A phenylalanine on one helix of the target, with a glycine and two alanines close by, forms a greasy landmark at this binding site. The target is vitamin B12 dependent methionine synthase from Fundidesulfovibrio, possibly just one domain of it, and its partner is a 66-residue minibinder.

Target sequence: MQDSLFPRLLRHLRLKPDTPAAAEALPLWDEALALARPTTWREQLPIGDFLREFAPHAAQSRDLARTLVGCTSVVLLAATLGEGVERRAGERFASGRPFAGYVLDRMGSFLVEQAMKELHAGVRSGQATRGGRATRRYSPGYGDFPLEAQAHFLRLAGPALQGLGLTAGFALVPAKTVTAVCGLAD

Starting binder: MLKFDFNPEEFKGFDKEGLREIIAELREALRNGRFSSDKYYEAYEELLEFFEYVLAERNQEEDDDR

Here is the predicted structure of the unmutated complex.
């Protein structure tokens, strides 16, 4: 399945598929796949528990409230690739090879988003089996949902996702880590 | 003036519209400041300058072909 993703990756990179540059991306893709350590986490909370765990940030967000209209619970989602791809990209930048560094960095972002999309698809499929629906994903740092809410994800997911951290600016560590919520309606 | 030794041939796989989109994305990333390290931020700054250079070269090539 991951090998069939390469054409979509090239579109993500904005690289034309029939060029030497696209051909040079292929060994970098193999490298990224070998280094990635995808891990996901999810936790479902009743709406009241979610608002309490994410206070004050969830209650402040009107955009999040609109996303959750009609929902009785929230699913917390996280995915991480570990640090391997981002460290390799950094090594390429440090050795004066910015094309390889950029491509590897973008491959890491693509892979972690694929992991999150698959995680969310599983949540949607599971809820559909119960006759309900799941909303789209919504993440800290988008709209009026504060980036500071990442601290709540770290607290709740940390026991399950070893090695997660935050910078002083609330960027997740490792850098190829994403978080989101989605609502569940019956 | 750039810290990296850029080779334009490595970037031949991008068309002008793709370059514009990458430039916009790099500008947005730098504006938001969500980098895990200063090294990554600096690399993005250098990449933005280089992609802008590559786009300018593509525009000049088209003008010269007229």
């Amino acid at each position: 399945m991951q090998d069939s993703l390469f054409p979509r990756l090239l579109r993500h990179l904005r690289l034309k598929p029939d060029t030497p540059a696209a051909a040079e991306a292929l060994p970098l893709w193999d490298e990224a796949l070998a280094l990635a350590r995808p891990t996901t986490w999810r936790e479902q909370l009743p709406i009241g528990d979610f608002l309490r765990e994410f206070a004050p940030h969830a209650a402040q967000s009107r955009d999040l409230a609109r996303t959750l209209v009609g929902c009785t619970s929230v699913v917390l989602l996280a995915a991480t690739l570990g640090e391997g791809v981002e460290r390799r990209a950094g090594e390429r930048f440090a050795s004066g090879r910015p094309f390889a560094g950029y491509v590897l960095d973008r491959m890491g972002s693509f892979l972690v988003e694929q992991a999150m999309k698959e995680l969310h698809a599983g949540v949607r499929s599971g809820q559909a089996t119960r006759g309900g629906r799941a909303t789209r994903r919504y993440s800290p740092g988008y709209g009026d949902f504060p980036l500071e809410a990442q601290a709540h994800f770290l607290r709740l997911a940390g026991p399950a996702l070893q090695g997660l951290g935050l910078t002083a600016g609330f960027a997740l560590v490792p850098a190829k880590t994403v978080t989101a919520v989605c609502g569940l309606a019956d | 003036m750039l810290k990296f030794d850029f080779n334009p041939e490595e970037f031949k796989g991008f068309d002008k519209e793709g370059l514009r989109e990458i430039i916009a994305e790099l500008r947005e990333a730098l504006r938001n400041g969500r980098f895990s390290s200063d090294k990554y931020y600096e690399a993005y700054e250098e990449l933005l300058e280089f992609f802008e250079y590559v786009l300018a070269e593509r525009n000049q090539e088209e003008d010269d072909d007229r």

All structures and binding changes here come from a model's predictions, with nothing measured. Each variant is made from, and compared with, the best design up to that point, called the template. Edited positions always belong to the binder.

## Variant 1: E21S and Y40K

Q: E21 forms a salt bridge with target R14, while Y40 hydrogen-bonds to target D105 and the backbone of E86. With E21S and Y40K, does predicted binding drop?

A: Yes, it drops. S21 keeps a hydrogen bond to R14. K40 pairs with D105 but sits near the target's positive K176. The lost bridge, the lost ring or charge repulsion could each be responsible.

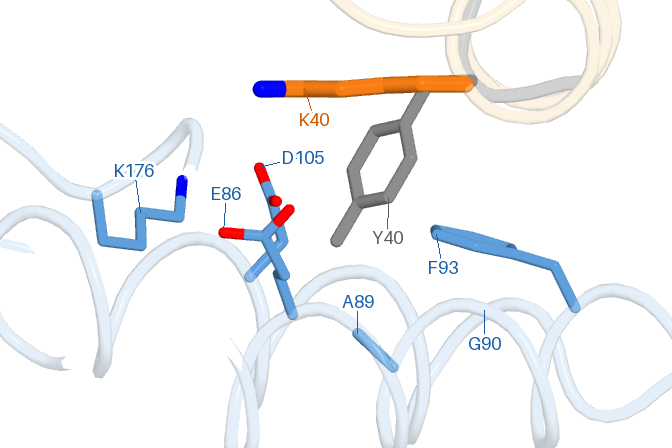
Y40K near target E86, F93, D105 and K176, with the old side chain gray, the new one orange and target residues blue. Only one of the repeated predictions is pictured each time, with dashes for its possible hydrogen bonds; only those that persist from model to model count as bonds in the text.

## Variant 2: F14V and I22A

Q: F14 rests against target R14, L15 and F99, and I22 against R14. Is the F14V, I22A variant predicted to hold on as well as the template?

A: No, far less well. The model cannot place the binder with confidence. Shrinking both hydrophobic side chains probably removes too much support.

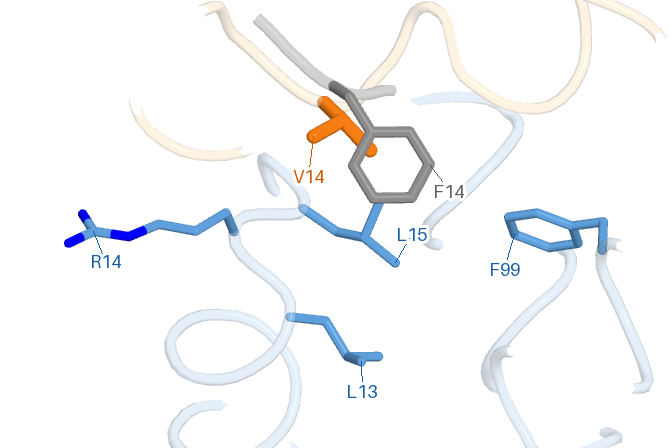
F14V beside target L13, R14, L15 and F99.

## Variant 3: I22W and R34V

Q: I22 touches target R14, and R34 touches target L147. Do I22W and R34V give tighter modelled binding?

A: No, it is much weaker, with no reliable bound arrangement to inspect. Tryptophan may be too bulky here, though R34V could also be the cause.

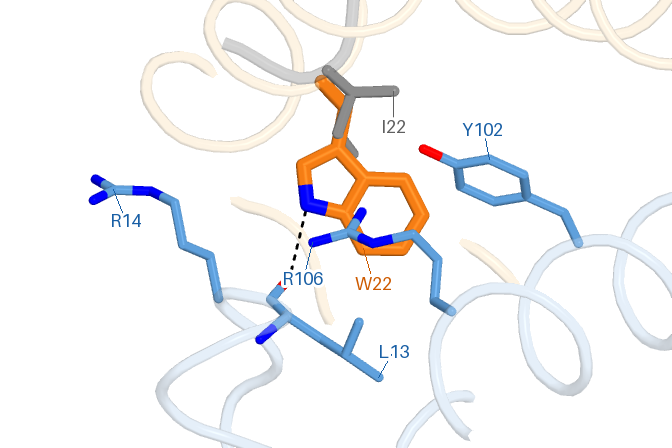
I22W among target L13, R14, Y102 and R106.

## Variant 4: G13Y

Q: G13, in a loop, makes a backbone hydrogen bond with the backbone of target K16. Is the G13Y variant expected to bind less well?

A: Yes, less well. The tyrosine reaches target T19, P20 and A21, but the backbone bond disappears. Glycine may allow a loop shape or close approach that a side chain hinders.

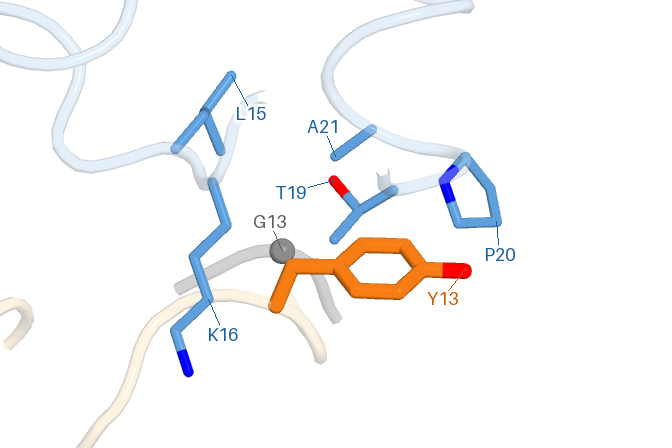
G13Y near target K16, T19, P20 and A21.

## Variant 5: S36I

Q: S36 only grazes target E86, T167 and A175. Is S36I a predicted improvement?

A: No, it is neither better nor worse. Isoleucine settles against E86 and A175, but this extra contact seems to add little, so S36 stays.

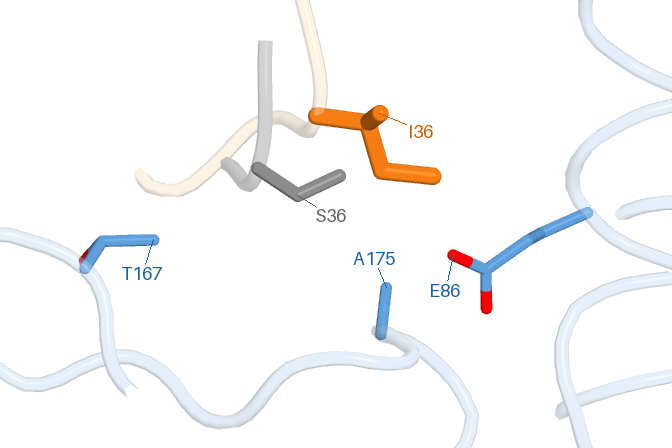
S36I beside target E86, T167 and A175.

## Variant 6: F14V and D15F

Q: F14 meets target R14, L15 and F99, and D15 lies against target K16. How does modelled binding compare after F14V and D15F?

A: It is weaker. V14 only brushes R14, and although F15 still touches K16, binder G13 loses its backbone bond. A ring at 15 apparently cannot replace the one at 14.

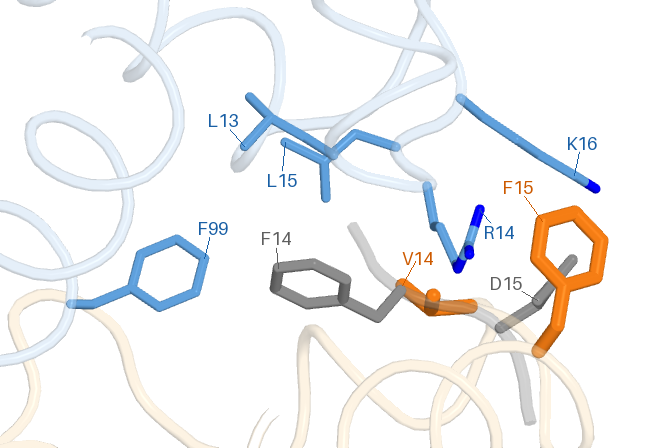
F14V and D15F near target R14, L15, K16 and F99.

## Variant 7: G13E

Q: G13 bonds to the backbone of target K16. With G13E, does predicted binding drop?

A: Yes, it drops. Glutamate touches target T19, the backbone bond goes, and binder E10 and F14 lose touch with target F99. Again, a side chain seems to displace the loop.

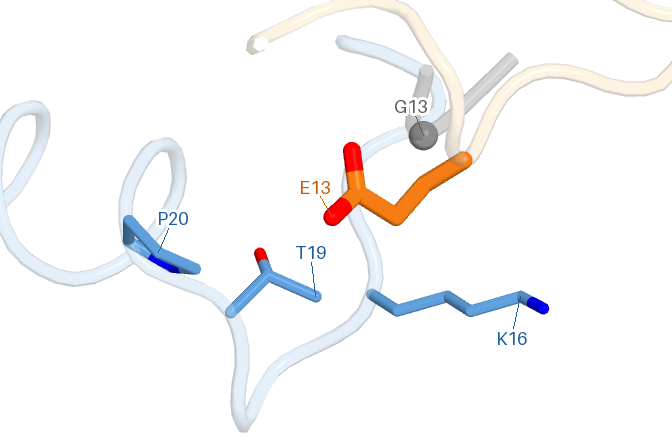
G13E near target K16, T19 and P20, with the old binder laid onto the new pose.

## Variant 8: Y40F and L47V

Q: Y40 hydrogen-bonds to target E86 and D105, and L47 contacts target F93 and Y102. Is the Y40F, L47V variant predicted to hold on as well?

A: Yes, and even better, so it becomes the template. F40 lies against target A89, G90, F93 and D105. V47 keeps Y102, and binder Y44 now reaches F93 and Y102. Dropping the hydroxyl may seat the ring on a largely nonpolar surface, while valine may make room for Y44; their shares cannot be separated.

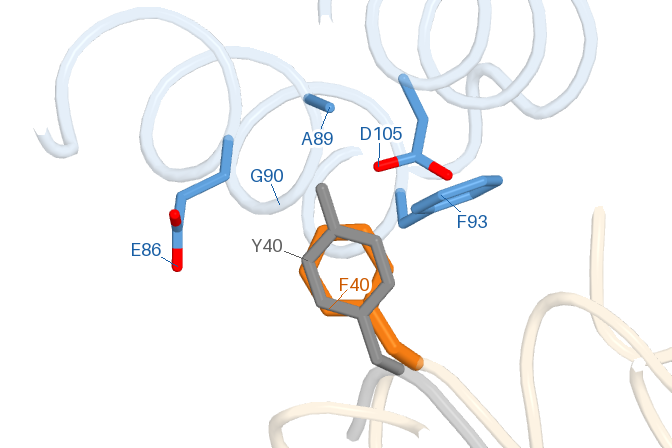
Y40F among target E86, A89, G90, F93 and D105.

## Variant 9: D5E

Q: D5 makes only glancing contact with target G96 and P98. Does D5E give tighter modelled binding?

A: Yes, it does, and the edit joins the template. E5 has no lasting contact with the target, so the contacts leave this gain unexplained.

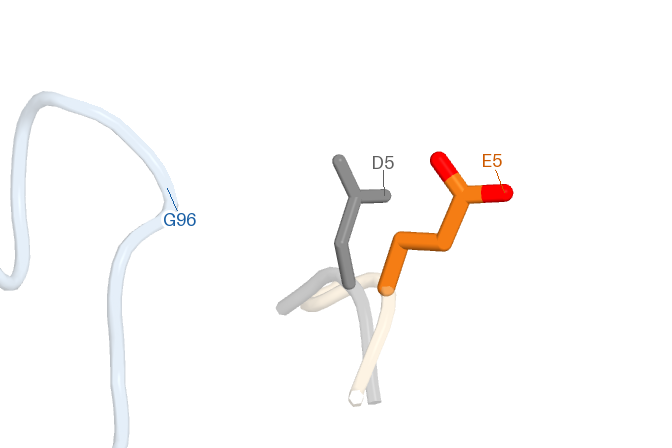
D5E near target G96.

## Variant 10: F14Y

Q: F14 nestles against target R14, L15 and F99. Is the F14Y variant expected to bind less well?

A: Yes, far less well. Tyrosine touches the same residues, though binder E10 loses a contact with target E24. The added hydroxyl may be costly to bury in a snug, greasy spot.

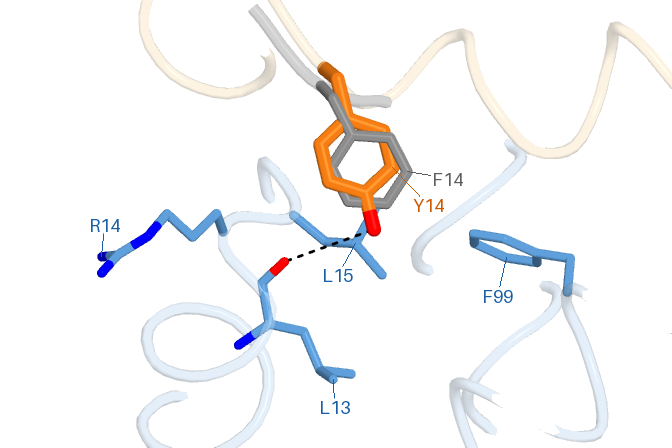
F14Y beside target L13, R14, L15 and F99.

## Variant 11: G13A and F14Y

Q: G13 bonds to target K16, and F14 contacts target R14, L15 and F99. Are G13A and F14Y together a predicted improvement?

A: No, a large regression. A13 touches target T19 but loses the bond, Y14 misses F99, and binder F4 leaves target F93, G96 and P98. F14Y could account for a loss this size by itself.

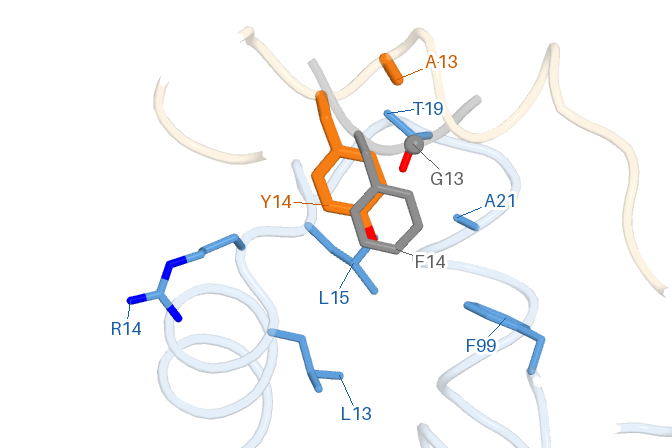
G13A and F14Y near target R14, L15, T19 and F99.

## Variant 12: E10Q and F14Y

Q: E10 touches target F99 and the like-charged E24, while F14 meets target R14, L15 and F99. How does modelled binding compare after E10Q and F14Y?

A: It is much weaker. Q10 hydrogen-bonds to target E24 and the A21 backbone, but Y14 retains only L15. Easing the repulsion apparently cannot offset the tyrosine.

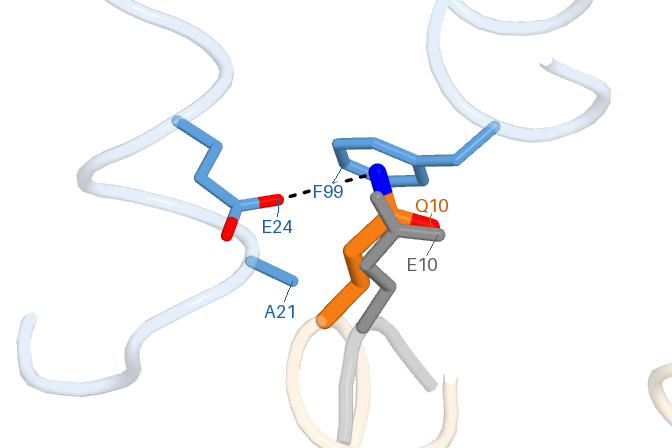
E10Q beside target A21, E24 and F99.

## Variant 13: E10Q and N32S

Q: E10 lies against target E24 and F99, whereas N32 has no regular target contact. With E10Q and N32S, does predicted binding drop?

A: No, it holds steady, and the template is unchanged. Q10 hydrogen-bonds to E24 and keeps F99, while S32 stays clear of the target. The neighbouring negative charges seem to have cost little.

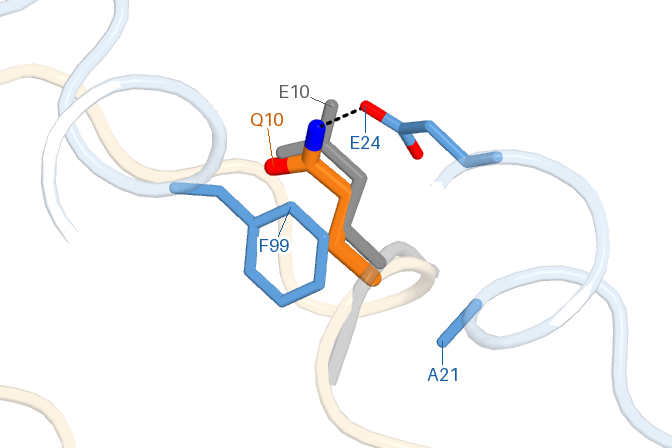
E10Q near target A21, E24 and F99.

## Variant 14: E21K and A43V

Q: E21 pairs with target R14, and A43 touches target F93. Is the E21K, A43V variant predicted to hold on as well?

A: No, far less well. K21 still touches R14, but a salt bridge gives way to neighbouring positive charges. That is a likely cause, although V43, still against F93, may also crowd it.

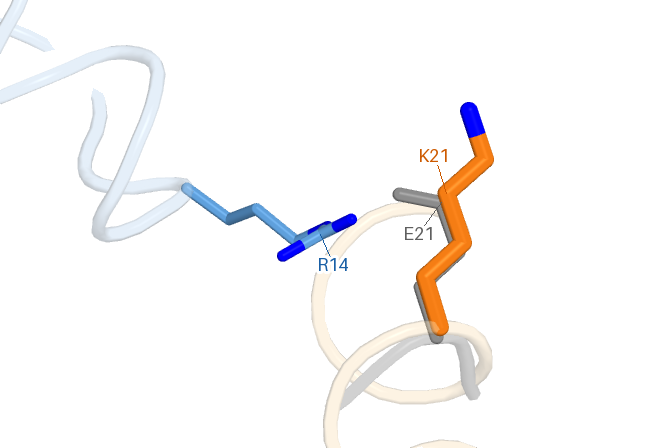
E21K beside target R14.

## Variant 15: L2V

Q: L2 makes no consistent contact with the target. Does L2V give tighter modelled binding?

A: No, it is essentially unchanged, and L2 stays. Valine also sits outside the interface, which probably explains the indifference.

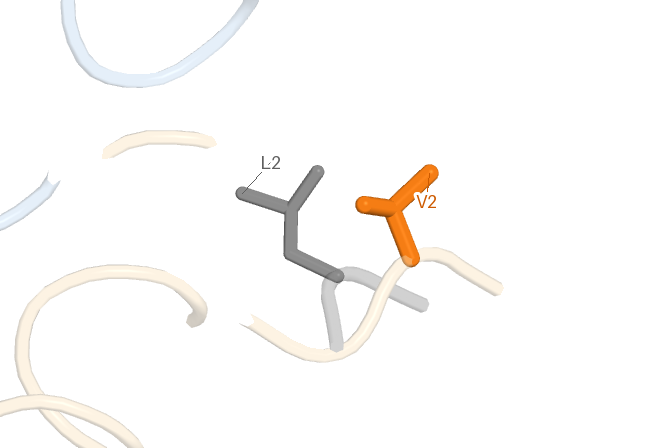
L2V, with no target residue close enough to be drawn.

## Variant 16: L26I and K39L

Q: L26 skims target Y102, and K39 has no stable target contact. Is the L26I, K39L variant expected to bind less well?

A: No, it binds better in the model and becomes the template. I26 still only skims Y102, while L39 covers target G90, F93 and A94. Binder F50 gains target P98 as F6 loses it. Leucine plausibly extends the hydrophobic patch, though neither edit is tested alone.

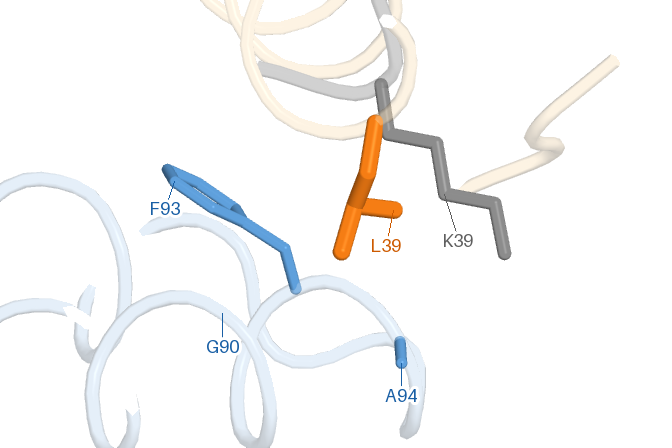
K39L against target G90, F93 and A94.

## Variant 17: E10Q and F14Y

Q: In this template, E10 touches target E24 and F99, and F14 touches target L13, L15 and F99. Are E10Q and F14Y a predicted improvement here?

A: No, a regression. Q10 hydrogen-bonds to E24, and Y14 touches target R14 and L15, but both lose F99. As before, the hydroxyl is the likelier problem.

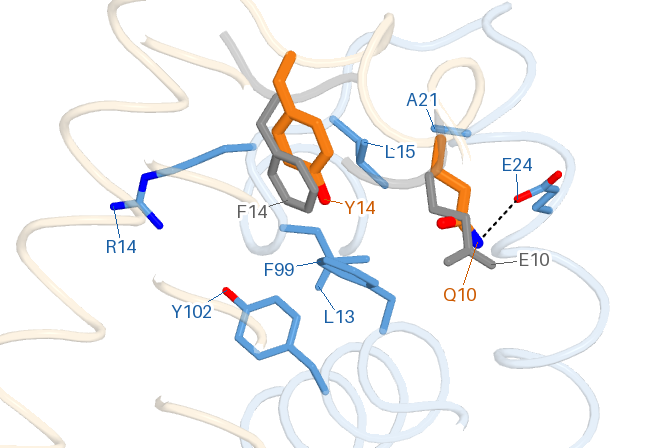
E10Q and F14Y near target R14, L15, E24 and F99.

## Variant 18: G13A

Q: G13 still bonds to the backbone of target K16. How does modelled binding compare with G13A alone?

A: It is weaker. Alanine keeps that bond and touches target T19, but binder F4 loses target F93 and G96. The bond alone is therefore not enough; even a methyl group may shift how the binder sits.

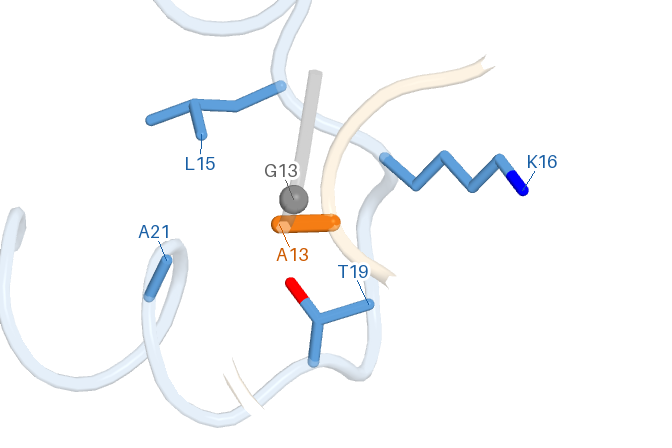
G13A near target L15, K16, T19 and A21.

## What this target wants

The best design is variant 16, carrying D5E, L26I, K39L, Y40F and L47V. It is predicted to bind far better than the start, with a confidently modelled interface.

Final binder: MLKFEFNPEEFKGFDKEGLREIIAEIREALRNGRFSSDLFYEAYEEVLEFFEYVLAERNQEEDDDR

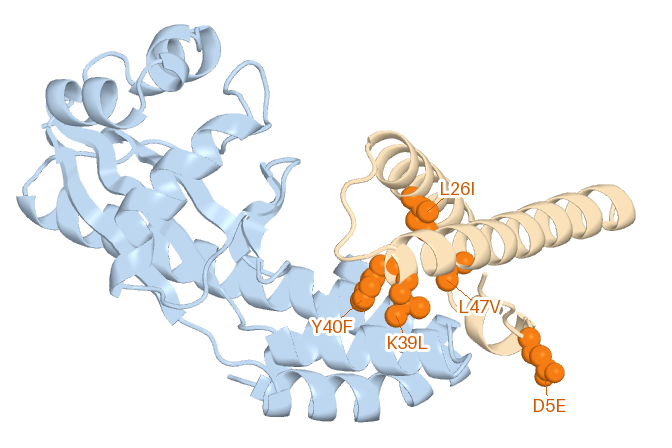
The whole final complex, with the target pale blue, the binder pale orange and side chains that differ from the start as orange spheres.

The predictions favor hydrophobic cover around target F93, supplied by binder F4, L39, F40, A43 and Y44. Binder V47 and F51 meet target Y102, F50 meets target P98, and Y44 hydrogen-bonds to target D105. The gains at 39, 40 and 47 come from paired edits, so individual credit is uncertain.

At the target's R14 to K16 loop, the predictions favor glycine at binder position 13 and phenylalanine at 14, which joins binder F11 against target F99. On evidence from paired edits, they also favor glutamate at 21 and a medium-sized hydrophobic residue at 22, both facing target R14. Glutamate at 5 helps for no visible reason, while positions 2, 10, 32 and 36 appear to tolerate modest change.

They argue against adding a side chain at 13, putting tyrosine or valine at 14, and, less certainly, placing lysine at 21 or 40.